# Refining a nanobody against holo-[acyl-carrier-protein] synthase

The starting design is a 121-residue nanobody that sits on a largely helical face of its target, holo-[acyl-carrier-protein] synthase from Lactobacillales.

Target sequence: MIYGTGIDITDLARVQQVVSDYPAFLTRVLTPGELSDYQRLSGQRAVEFLAGRWSVKESYGKALGTGIGKAFGFQDLEVRDNAVGRPEVRRQPFRGIAHVSISHTATVVMTQVILERGQ

Starting nanobody: EVQLVESGGRLVRTGGSLRLSCAASGDIDSIYHMGWFRQAPGKEREVVAEIGKGGDQTWHADFVKGRFTISRDNAKNTVYLQMNSLKPEDTAVYYCAAVVSHPANGDGMHWGQGTQVTVSS

A model of the two together, with the target as the first chain:
């Protein structure tokens, strides 16, 4: 049974501006594992990765119905790529299955999260 | 849109105390994260203290640890910086900043105008 769904669209330029003005914010958004993955990347790929992980946490918060805040924070969700390059949830607060999809253009990232219970 | 208004900056003596306030208005639900930054003349802007959306998670820079405390009053949509044991090195313009989820103009951060803190010998 689908518990909730969420989508998010984020401009890469917004992400670049925040990191430029506030570099320490990287460690507020990314878990240690995600930060490790980010640090192996450079240039446009690093921006896309960060924007994707930030956006998927937005989508997850929407699917939960809480948004990002007291009930669900950036550090409560960890998403890392599996062996075939697909994003997978490694740690989450939801007791069920989370499906994650991330797509981007040169300027925009779009993410979707679907939360299922009883699977 | 988010608007941030700082207040409370003034001249104080070394060893004195001061509380800065940052009142948030507008699209407050879009704010993920808030912080106090400072910039002394001829220096780069630096983060002083940070607070998460729910108010449970805080960080303080090492150079202010034990002296400054960030806090939030959710009923007033106001973030505070309590500054104790002030030193001349703390003299700076203090800025409130917010990271937002859905910026009206594509900006991911909003800044206040700044409030001057001067610590005299």

In CDR1, the binder's Tyr32 lies against target Trp54, Ile68 and Phe74 and hydrogen-bonds to target Glu58. Binder His33 and Glu50 both hydrogen-bond to target Tyr22, and Glu50, in CDR2, also forms a salt bridge with target Arg28. From CDR3, Val99 and Met109 cover target Val18 and Tyr22.

All structures and binding outcomes here come from computer prediction, not measurement. Numbering is sequential along each chain rather than by an antibody scheme. Each mutant is built from, and compared with, the best design so far, called the incumbent.

## Mutant 1

Proline in place of Asp107, in CDR3, gives a better predicted binder. The aspartate only grazes target Gln17, whereas proline nestles against target Val15, Val18 and Trp54, with a backbone hydrogen bond to target Arg14. Binder Asn105 gains hydrogen bonds to target Asp11 and Arg14, although binder His33 and Val99 lose some packing. A compact, nonpolar ring probably suits this hydrophobic patch better than a charge does. This mutant becomes the incumbent.

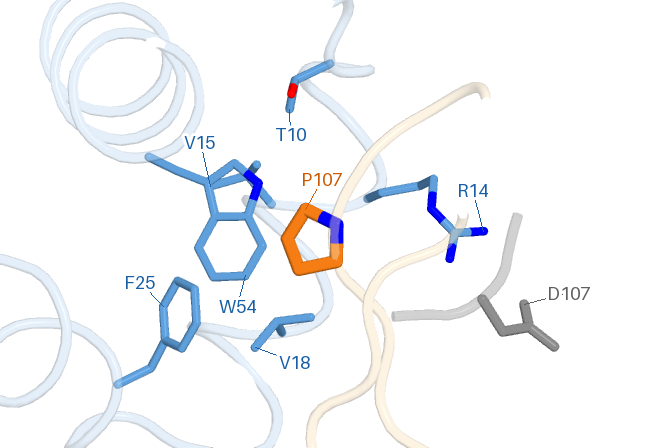
Proline (orange) in place of Asp107 (gray, from the old binder laid onto the new pose), with target Arg14, Val15, Val18 and Trp54 in blue. In every panel, a dashed line is a polar contact in that particular model; a bond that most other predictions lack is treated as absent in the text.

## Mutant 2

With proline in place of Gly106, in CDR3, predicted affinity falls sharply. The glycine backbone hydrogen-bonds to target Arg14, but the mutant has no reliable pose to compare. Proline lacks an amide hydrogen and restricts backbone angles, so it may prevent a loop shape that glycine allows.

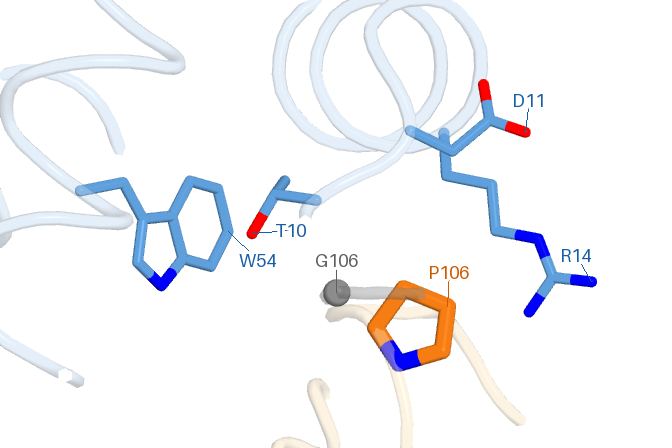
Proline in place of Gly106, near target Thr10, Asp11, Arg14 and Trp54.

## Mutant 3

Tryptophan in place of Val99 and glutamine in place of Pro107, both in CDR3, make a far poorer predicted binder. The original pair covers target Val15, Val18, Tyr22, Phe25 and Trp54. The mutant cannot be placed with confidence, so crowding by tryptophan and a polar mismatch from glutamine remain conjectures.

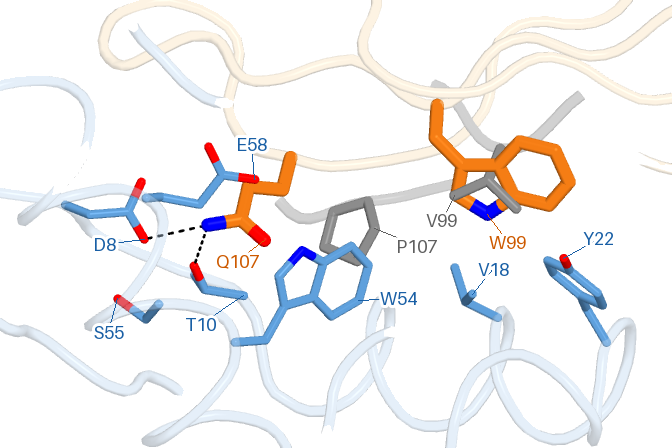
Tryptophan in place of Val99 and glutamine in place of Pro107, with target Val18, Tyr22 and Trp54.

## Mutant 4

Isoleucine in place of Met109, in CDR3, has a negative predicted effect. Methionine spans target Val18 and Tyr22, while isoleucine reaches only the tyrosine. Binder Asn105 and Gly106 also lose hydrogen bonds to target Arg14. Both side chains are hydrophobic, so methionine's length and flexibility probably make the difference.

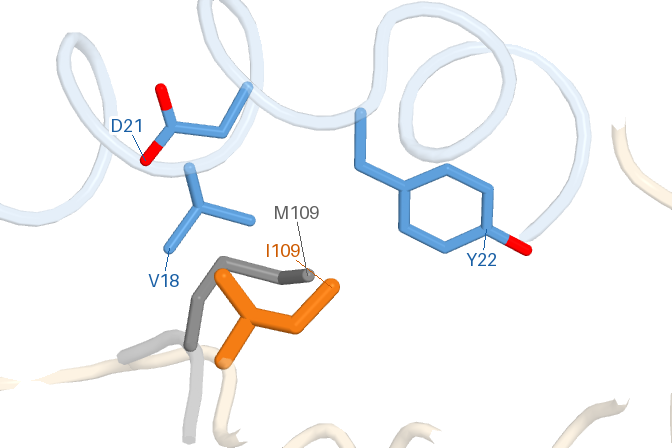
Isoleucine in place of Met109, beside target Val18, Asp21 and Tyr22.

## Mutant 5

This mutant has isoleucine in place of Glu50 and methionine in place of Lys53 in CDR2, plus threonine in place of Ala104 in CDR3. Predicted affinity falls steeply, and no dependable pose emerges. The new CDR2 side chains cannot reproduce glutamate's polar links to target Tyr22 and Arg28, or lysine's hydrogen bond to the backbone of target Ile68. Alanine only brushes target Ile9, but its replacement could contribute too.

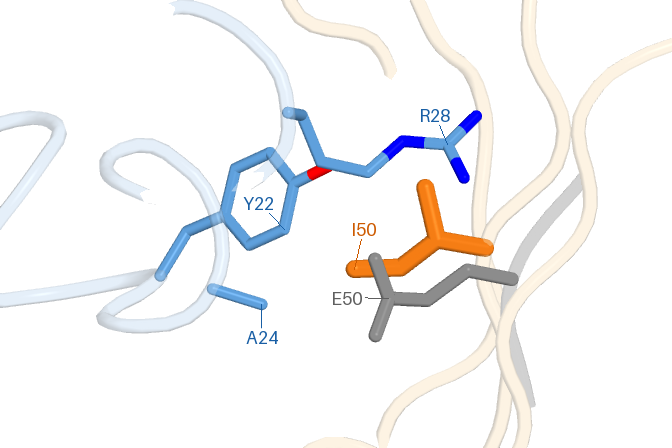
Isoleucine in place of Glu50, with target Tyr22, Ala24 and Arg28.

## Mutant 6

Predicted affinity rises with phenylalanine in place of His33, in CDR1, and serine in place of Asn105, in CDR3. Phenylalanine gives up histidine's contacts with target Tyr22, stays against target Arg28 and reaches target Phe74. Serine drops asparagine's hydrogen bonds to target Arg14, but its backbone pairs with the target strand at Ile9 as well as Asp11. Either aromatic packing or strand pairing could explain the gain. Both changes pass into the new incumbent.

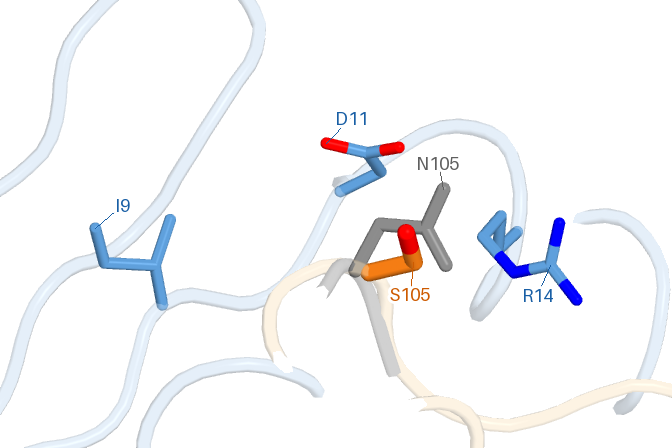
Serine in place of Asn105, alongside target Ile9, Asp11 and Arg14.

## Mutant 7

Alanine in place of Val99 and arginine in place of Ser105, both in CDR3, have a strongly negative predicted effect. Valine rests on target Tyr22 and Phe25, whereas alanine scarcely reaches the tyrosine. Arginine keeps the backbone bond to target Asp11 but loses the one to Ile9. Thinner hydrophobic packing and reduced strand pairing may both matter.

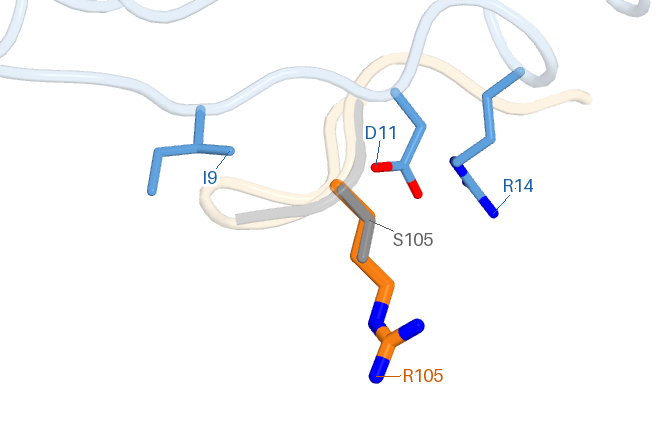
Arginine in place of Ser105, alongside target Ile9, Asp11 and Arg14.

## Mutant 8

Each CDR takes a change: valine in place of Phe33, glutamine in place of Trp59 and leucine in place of Gly106. The result is a much poorer predicted binder. The pose shifts, with valine meeting target Phe25 instead of Arg28 and Phe74. Glutamine loses tryptophan's packing on target Arg28, and leucine, like glycine, makes only glancing contact. Uncovering that arginine may be costly, as may restricting CDR3 by replacing its glycine.

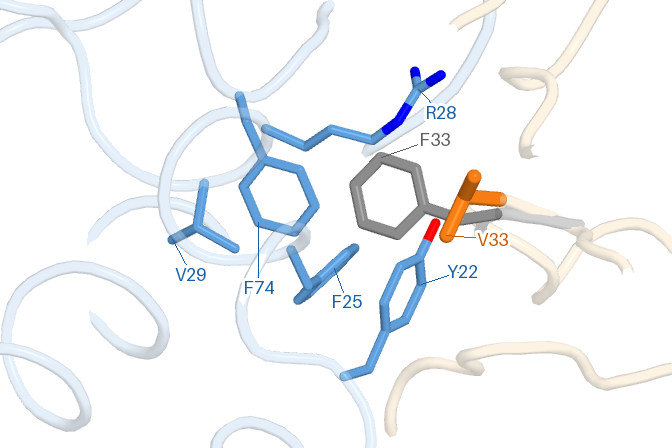
Valine in place of Phe33, among target Phe25, Arg28, Val29 and Phe74.

## Mutant 9

With proline in place of Phe33, valine in place of Gly54 and threonine in place of Gly108, one in each CDR, predicted affinity falls. Valine and threonine turn faint contacts into packing on target Lys70 and Arg14, respectively. Proline, however, loses phenylalanine's hold on target Arg28 and Phe74, and binder Lys53 lets go of target Ile68 and Gly69. The added packing apparently fails to cover these losses.

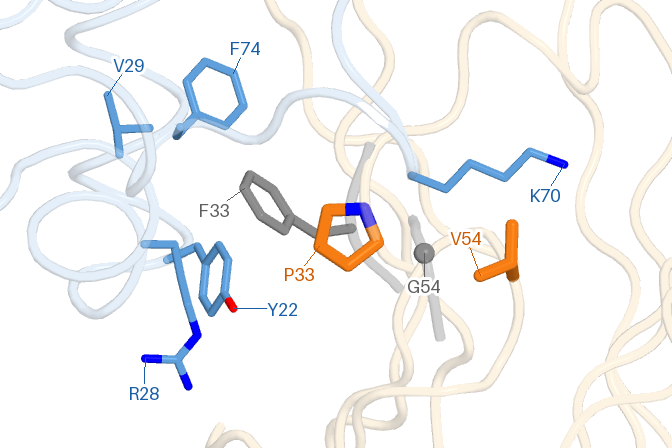
Proline in place of Phe33 and valine in place of Gly54, with target Arg28, Lys70 and Phe74.

## Mutant 10

Histidine in place of Tyr32, in CDR1, joins asparagine in place of Pro107 and phenylalanine in place of Met109, in CDR3. The predicted effect is large and negative. All three original residues make hydrophobic contacts, around target Trp54 or Val18, and tyrosine also hydrogen-bonds to target Glu58. The new pose is too uncertain to show which loss matters most.

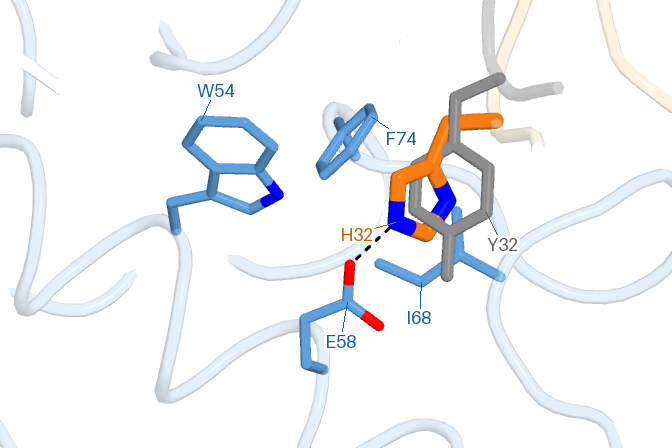
Histidine in place of Tyr32, with target Trp54, Glu58, Ile68 and Phe74.

## Mutant 11

Tyrosine in place of Pro107, in CDR3, yields a far poorer predicted binder. Tyrosine hydrogen-bonds to target Asp8 and lies against target Thr10, Trp54 and Glu58. It abandons proline's contacts with target Val15, Val18 and Phe25 and the backbone bond to target Arg14, while binder Ser105 unpairs from target Asp11. New contacts seem a poor trade for leaving the hydrophobic patch and disturbing the loop.

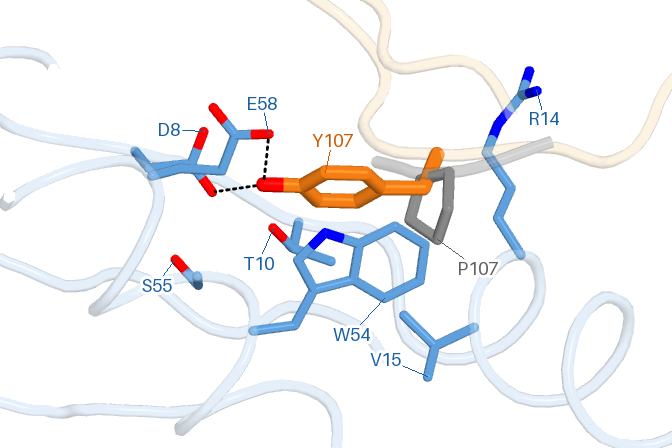
Tyrosine in place of Pro107, near target Asp8, Thr10, Trp54 and Glu58.

## Mutant 12

When CDR3 carries glutamine in place of Pro107, predicted affinity falls a long way. Glutamine touches target Thr10 and Trp54 but misses proline's other target partners, Arg14, Val15, Val18 and Phe25. In CDR2, Lys53 and Trp59 lose contacts too. This change, also present in mutant 3, is thus damaging by itself, perhaps because a flexible polar chain supplies neither proline's shape nor its rigidity.

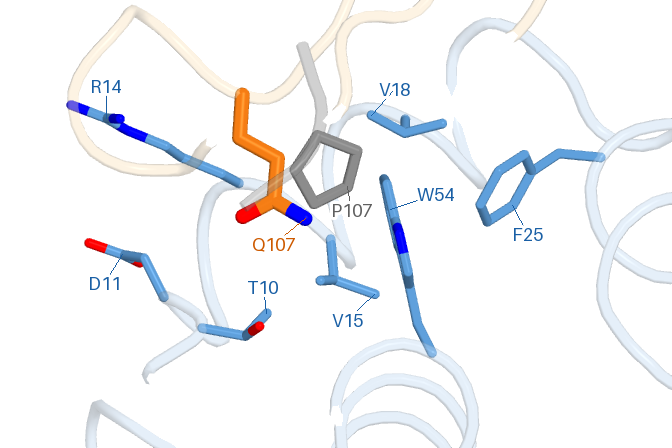
Glutamine in place of Pro107, with target Thr10, Val15, Val18, Phe25 and Trp54.

## Mutant 13

Aspartate in place of Phe33, aspartate in place of Gly54 and glycine in place of Ser101, spread over the three CDRs, have a strongly negative predicted effect. Binder Asp33 gains a hydrogen bond to target Tyr22 and a salt bridge to target Arg28 but loses target Phe74. Binder position 54 still only skims target Lys70, and Gly101 loses serine's hydrogen bond to target Glu58. Stripping water from a charged group costs energy, which the new salt bridge may not repay.

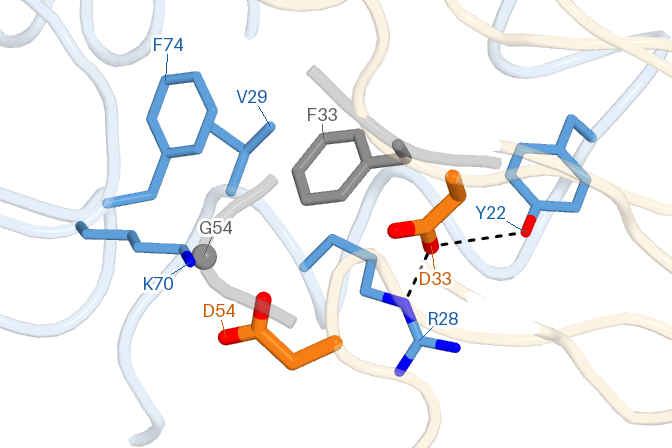
Aspartates in place of Phe33 and Gly54, with target Tyr22, Arg28, Lys70 and Phe74.

## Mutant 14

CDR3 receives tyrosine in place of Ser105, tryptophan in place of Pro107 and tyrosine in place of Met109. This is a much poorer predicted binder. In the incumbent, these positions follow the target from the strand at Ile9 and Asp11 across to Val18 and Tyr22. Three large aromatic side chains may overfill that space, though there is no trustworthy pose to check.

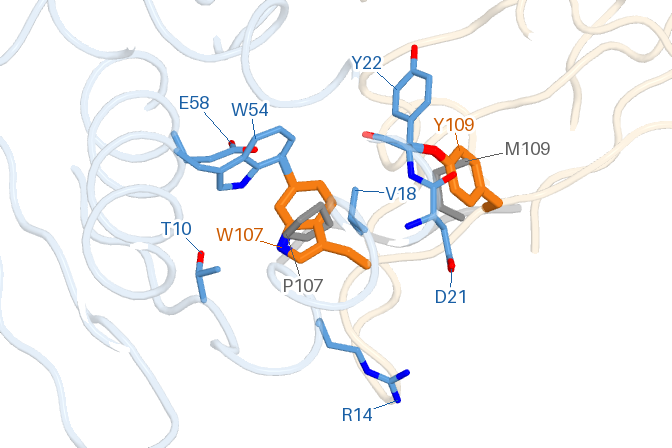
Tryptophan in place of Pro107 and tyrosine in place of Met109, with target Val18, Tyr22 and Trp54.

## Mutant 15

CDR2 receives aspartate in place of Glu50, tryptophan in place of Gly54 and aspartate in place of Trp59. The predicted effect is positive. Binder Asp50 keeps the hydrogen bond to target Tyr22 and the salt bridge to target Arg28, and adds a backbone hydrogen bond to that arginine. Binder Asp59 largely gives up tryptophan's contact with the arginine, while binder Gln57 gains a backbone bond to it.

Where glycine hardly touched, the binder's new Trp54 spreads over target Ile68, Gly69, Lys70 and Phe74, as binder Lys53 releases that loop. The gain could come from this packing or from the rearranged polar network. All three changes enter the incumbent.

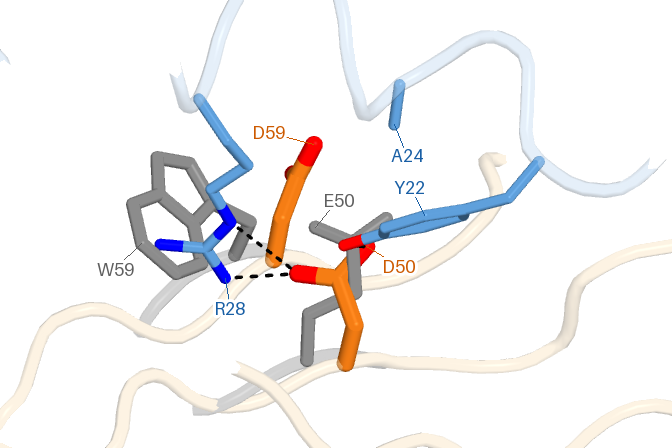
Aspartates in place of Glu50 and Trp59, with target Tyr22, Ala24 and Arg28.

## Mutant 16

With aspartate in place of Thr58 in CDR2, and valine in place of Ala104 and glutamate in place of Pro107 in CDR3, predicted affinity falls sharply. The first two positions have little target contact before or after. Glutamate merely grazes target Arg14, forfeiting proline's packing on target Val15, Val18, Phe25 and Trp54. A charge facing this patch is the likeliest cause, although it is not tested alone here.

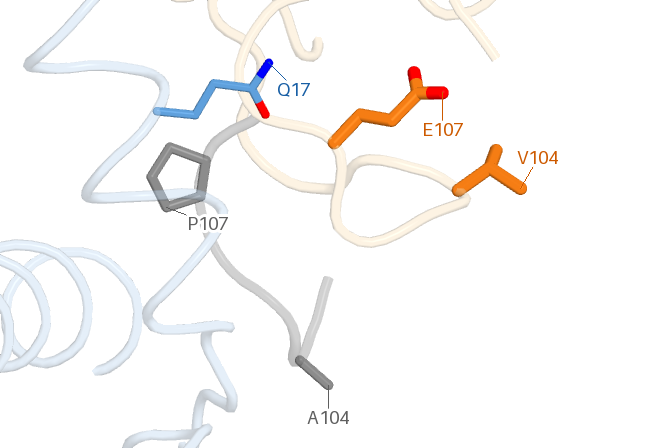
Glutamate in place of Pro107 and valine in place of Ala104, with target Gln17 and the old binder laid onto the new pose.

## Mutant 17

Glutamate in place of Phe33, in CDR1, and tryptophan in place of Pro107, in CDR3, make a far poorer predicted binder. Glutamate forms polar links to target Tyr22 and Arg28 but leaves target Val29 and Phe74. Tryptophan, much like tyrosine in mutant 11, settles on target Thr10, Trp54 and Glu58, away from Val15, Val18 and Phe25. Both changes plausibly sacrifice a good hydrophobic fit.

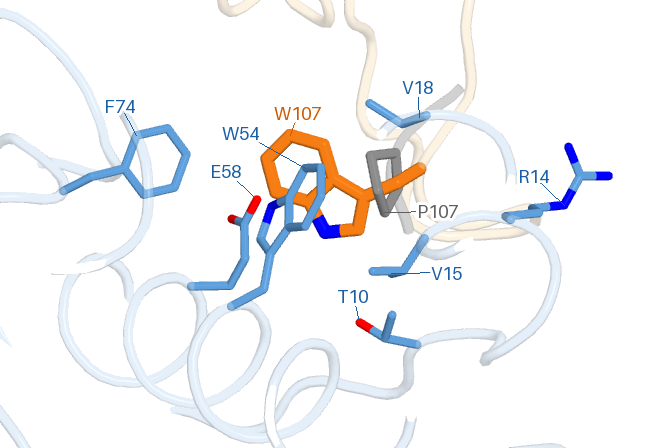
Tryptophan in place of Pro107, among target Thr10, Val15, Val18, Trp54 and Glu58.

## Mutant 18

For tyrosine in place of Ser101 and valine in place of Met109, both in CDR3, the predicted effect is negative. Tyrosine still contacts target Trp54 but swaps serine's hydrogen bond to target Glu58 for one to target Asp8. Valine keeps target Val18 and Tyr22 but falls short of Asp21. Other contacts are both gained and lost, leaving no clear explanation.

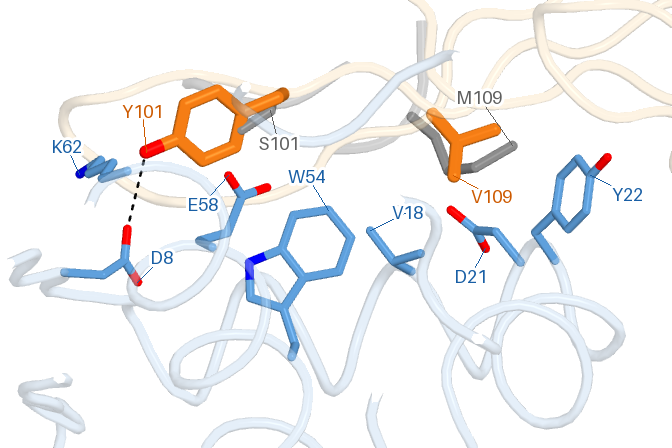
Tyrosine in place of Ser101 and valine in place of Met109, with target Asp8, Val18, Asp21, Tyr22 and Glu58.

## Mutant 19

Glycine in place of the binder's Trp54, in CDR2, and serine in place of His102, in CDR3, leave predicted affinity about the same. Tryptophan's packing disappears, but binder Lys53 regains target Ile68 and Gly69, which may compensate. Serine loses histidine's packing on target Arg14 while preserving a hydrogen bond to it. The incumbent stays.

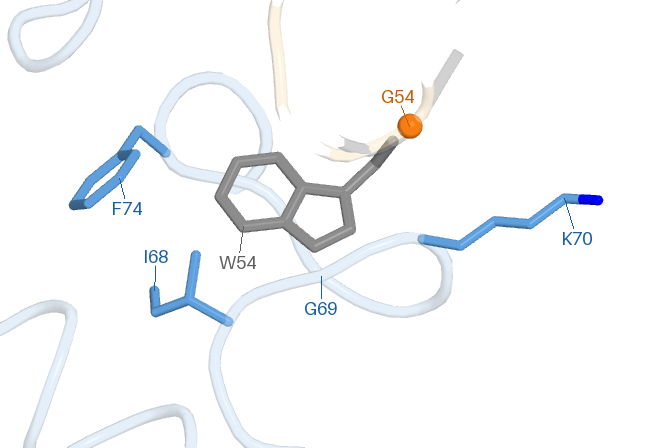
Glycine in place of binder Trp54, beside target Ile68, Gly69, Lys70 and Phe74.

## The final design

The best design overall is mutant 15, a far better predicted binder than the start. It carries Pro107 from mutant 1, Phe33 and Ser105 from mutant 6, and its own Asp50, Trp54 and Asp59. Its interface is modelled with confidence and extends to the framework, where Phe37 meets target Tyr22, and Arg45 and Trp111 meet target Asp21.

Final sequence: EVQLVESGGRLVRTGGSLRLSCAASGDIDSIYFMGWFRQAPGKEREVVADIGKWGDQTDHADFVKGRFTISRDNAKNTVYLQMNSLKPEDTAVYYCAAVVSHPASGPGMHWGQGTQVTVSS

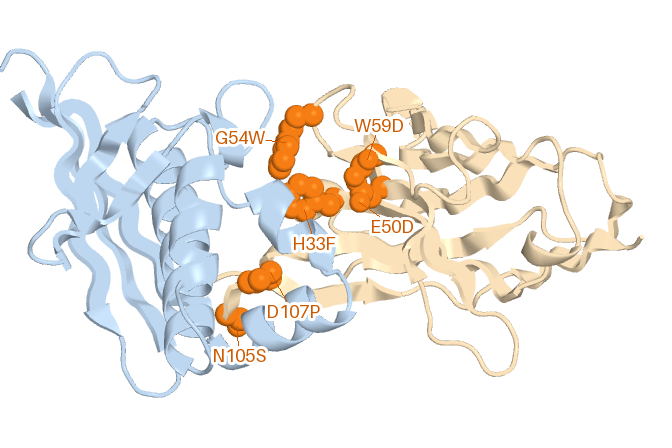
The final complex, with the target pale blue, the binder pale orange and side chains that differ from the start as orange spheres.

## What this target wants from a binder

The clearest preferences come from single changes in CDR3. The predictions favor proline at binder position 107, against target Val15, Val18, Phe25 and Trp54. They also prefer glycine to proline at 106, and unbranched methionine to isoleucine at 109, across target Val18 and Tyr22.

The remaining preferences rest on combined changes and are less certain. The favored designs have aromatic residues at 32 and 33 near target Phe74, valine at 99 on target Tyr22 and Phe25, and an acidic residue at 50 for target Tyr22 and Arg28. Small serines occupy 101, bonding to target Glu58, and 105, pairing with the target strand at Asp11. The target loop around Ile68 appears to accept either the binder's Trp54 or its Lys53.

The predictions argue against large aromatic, polar or acidic side chains at 107 and, more tentatively, against small or acidic ones at 33 or extra bulk within CDR3. On this surface, they favor keeping a close hydrophobic fit over trading it for another hydrogen bond or salt bridge.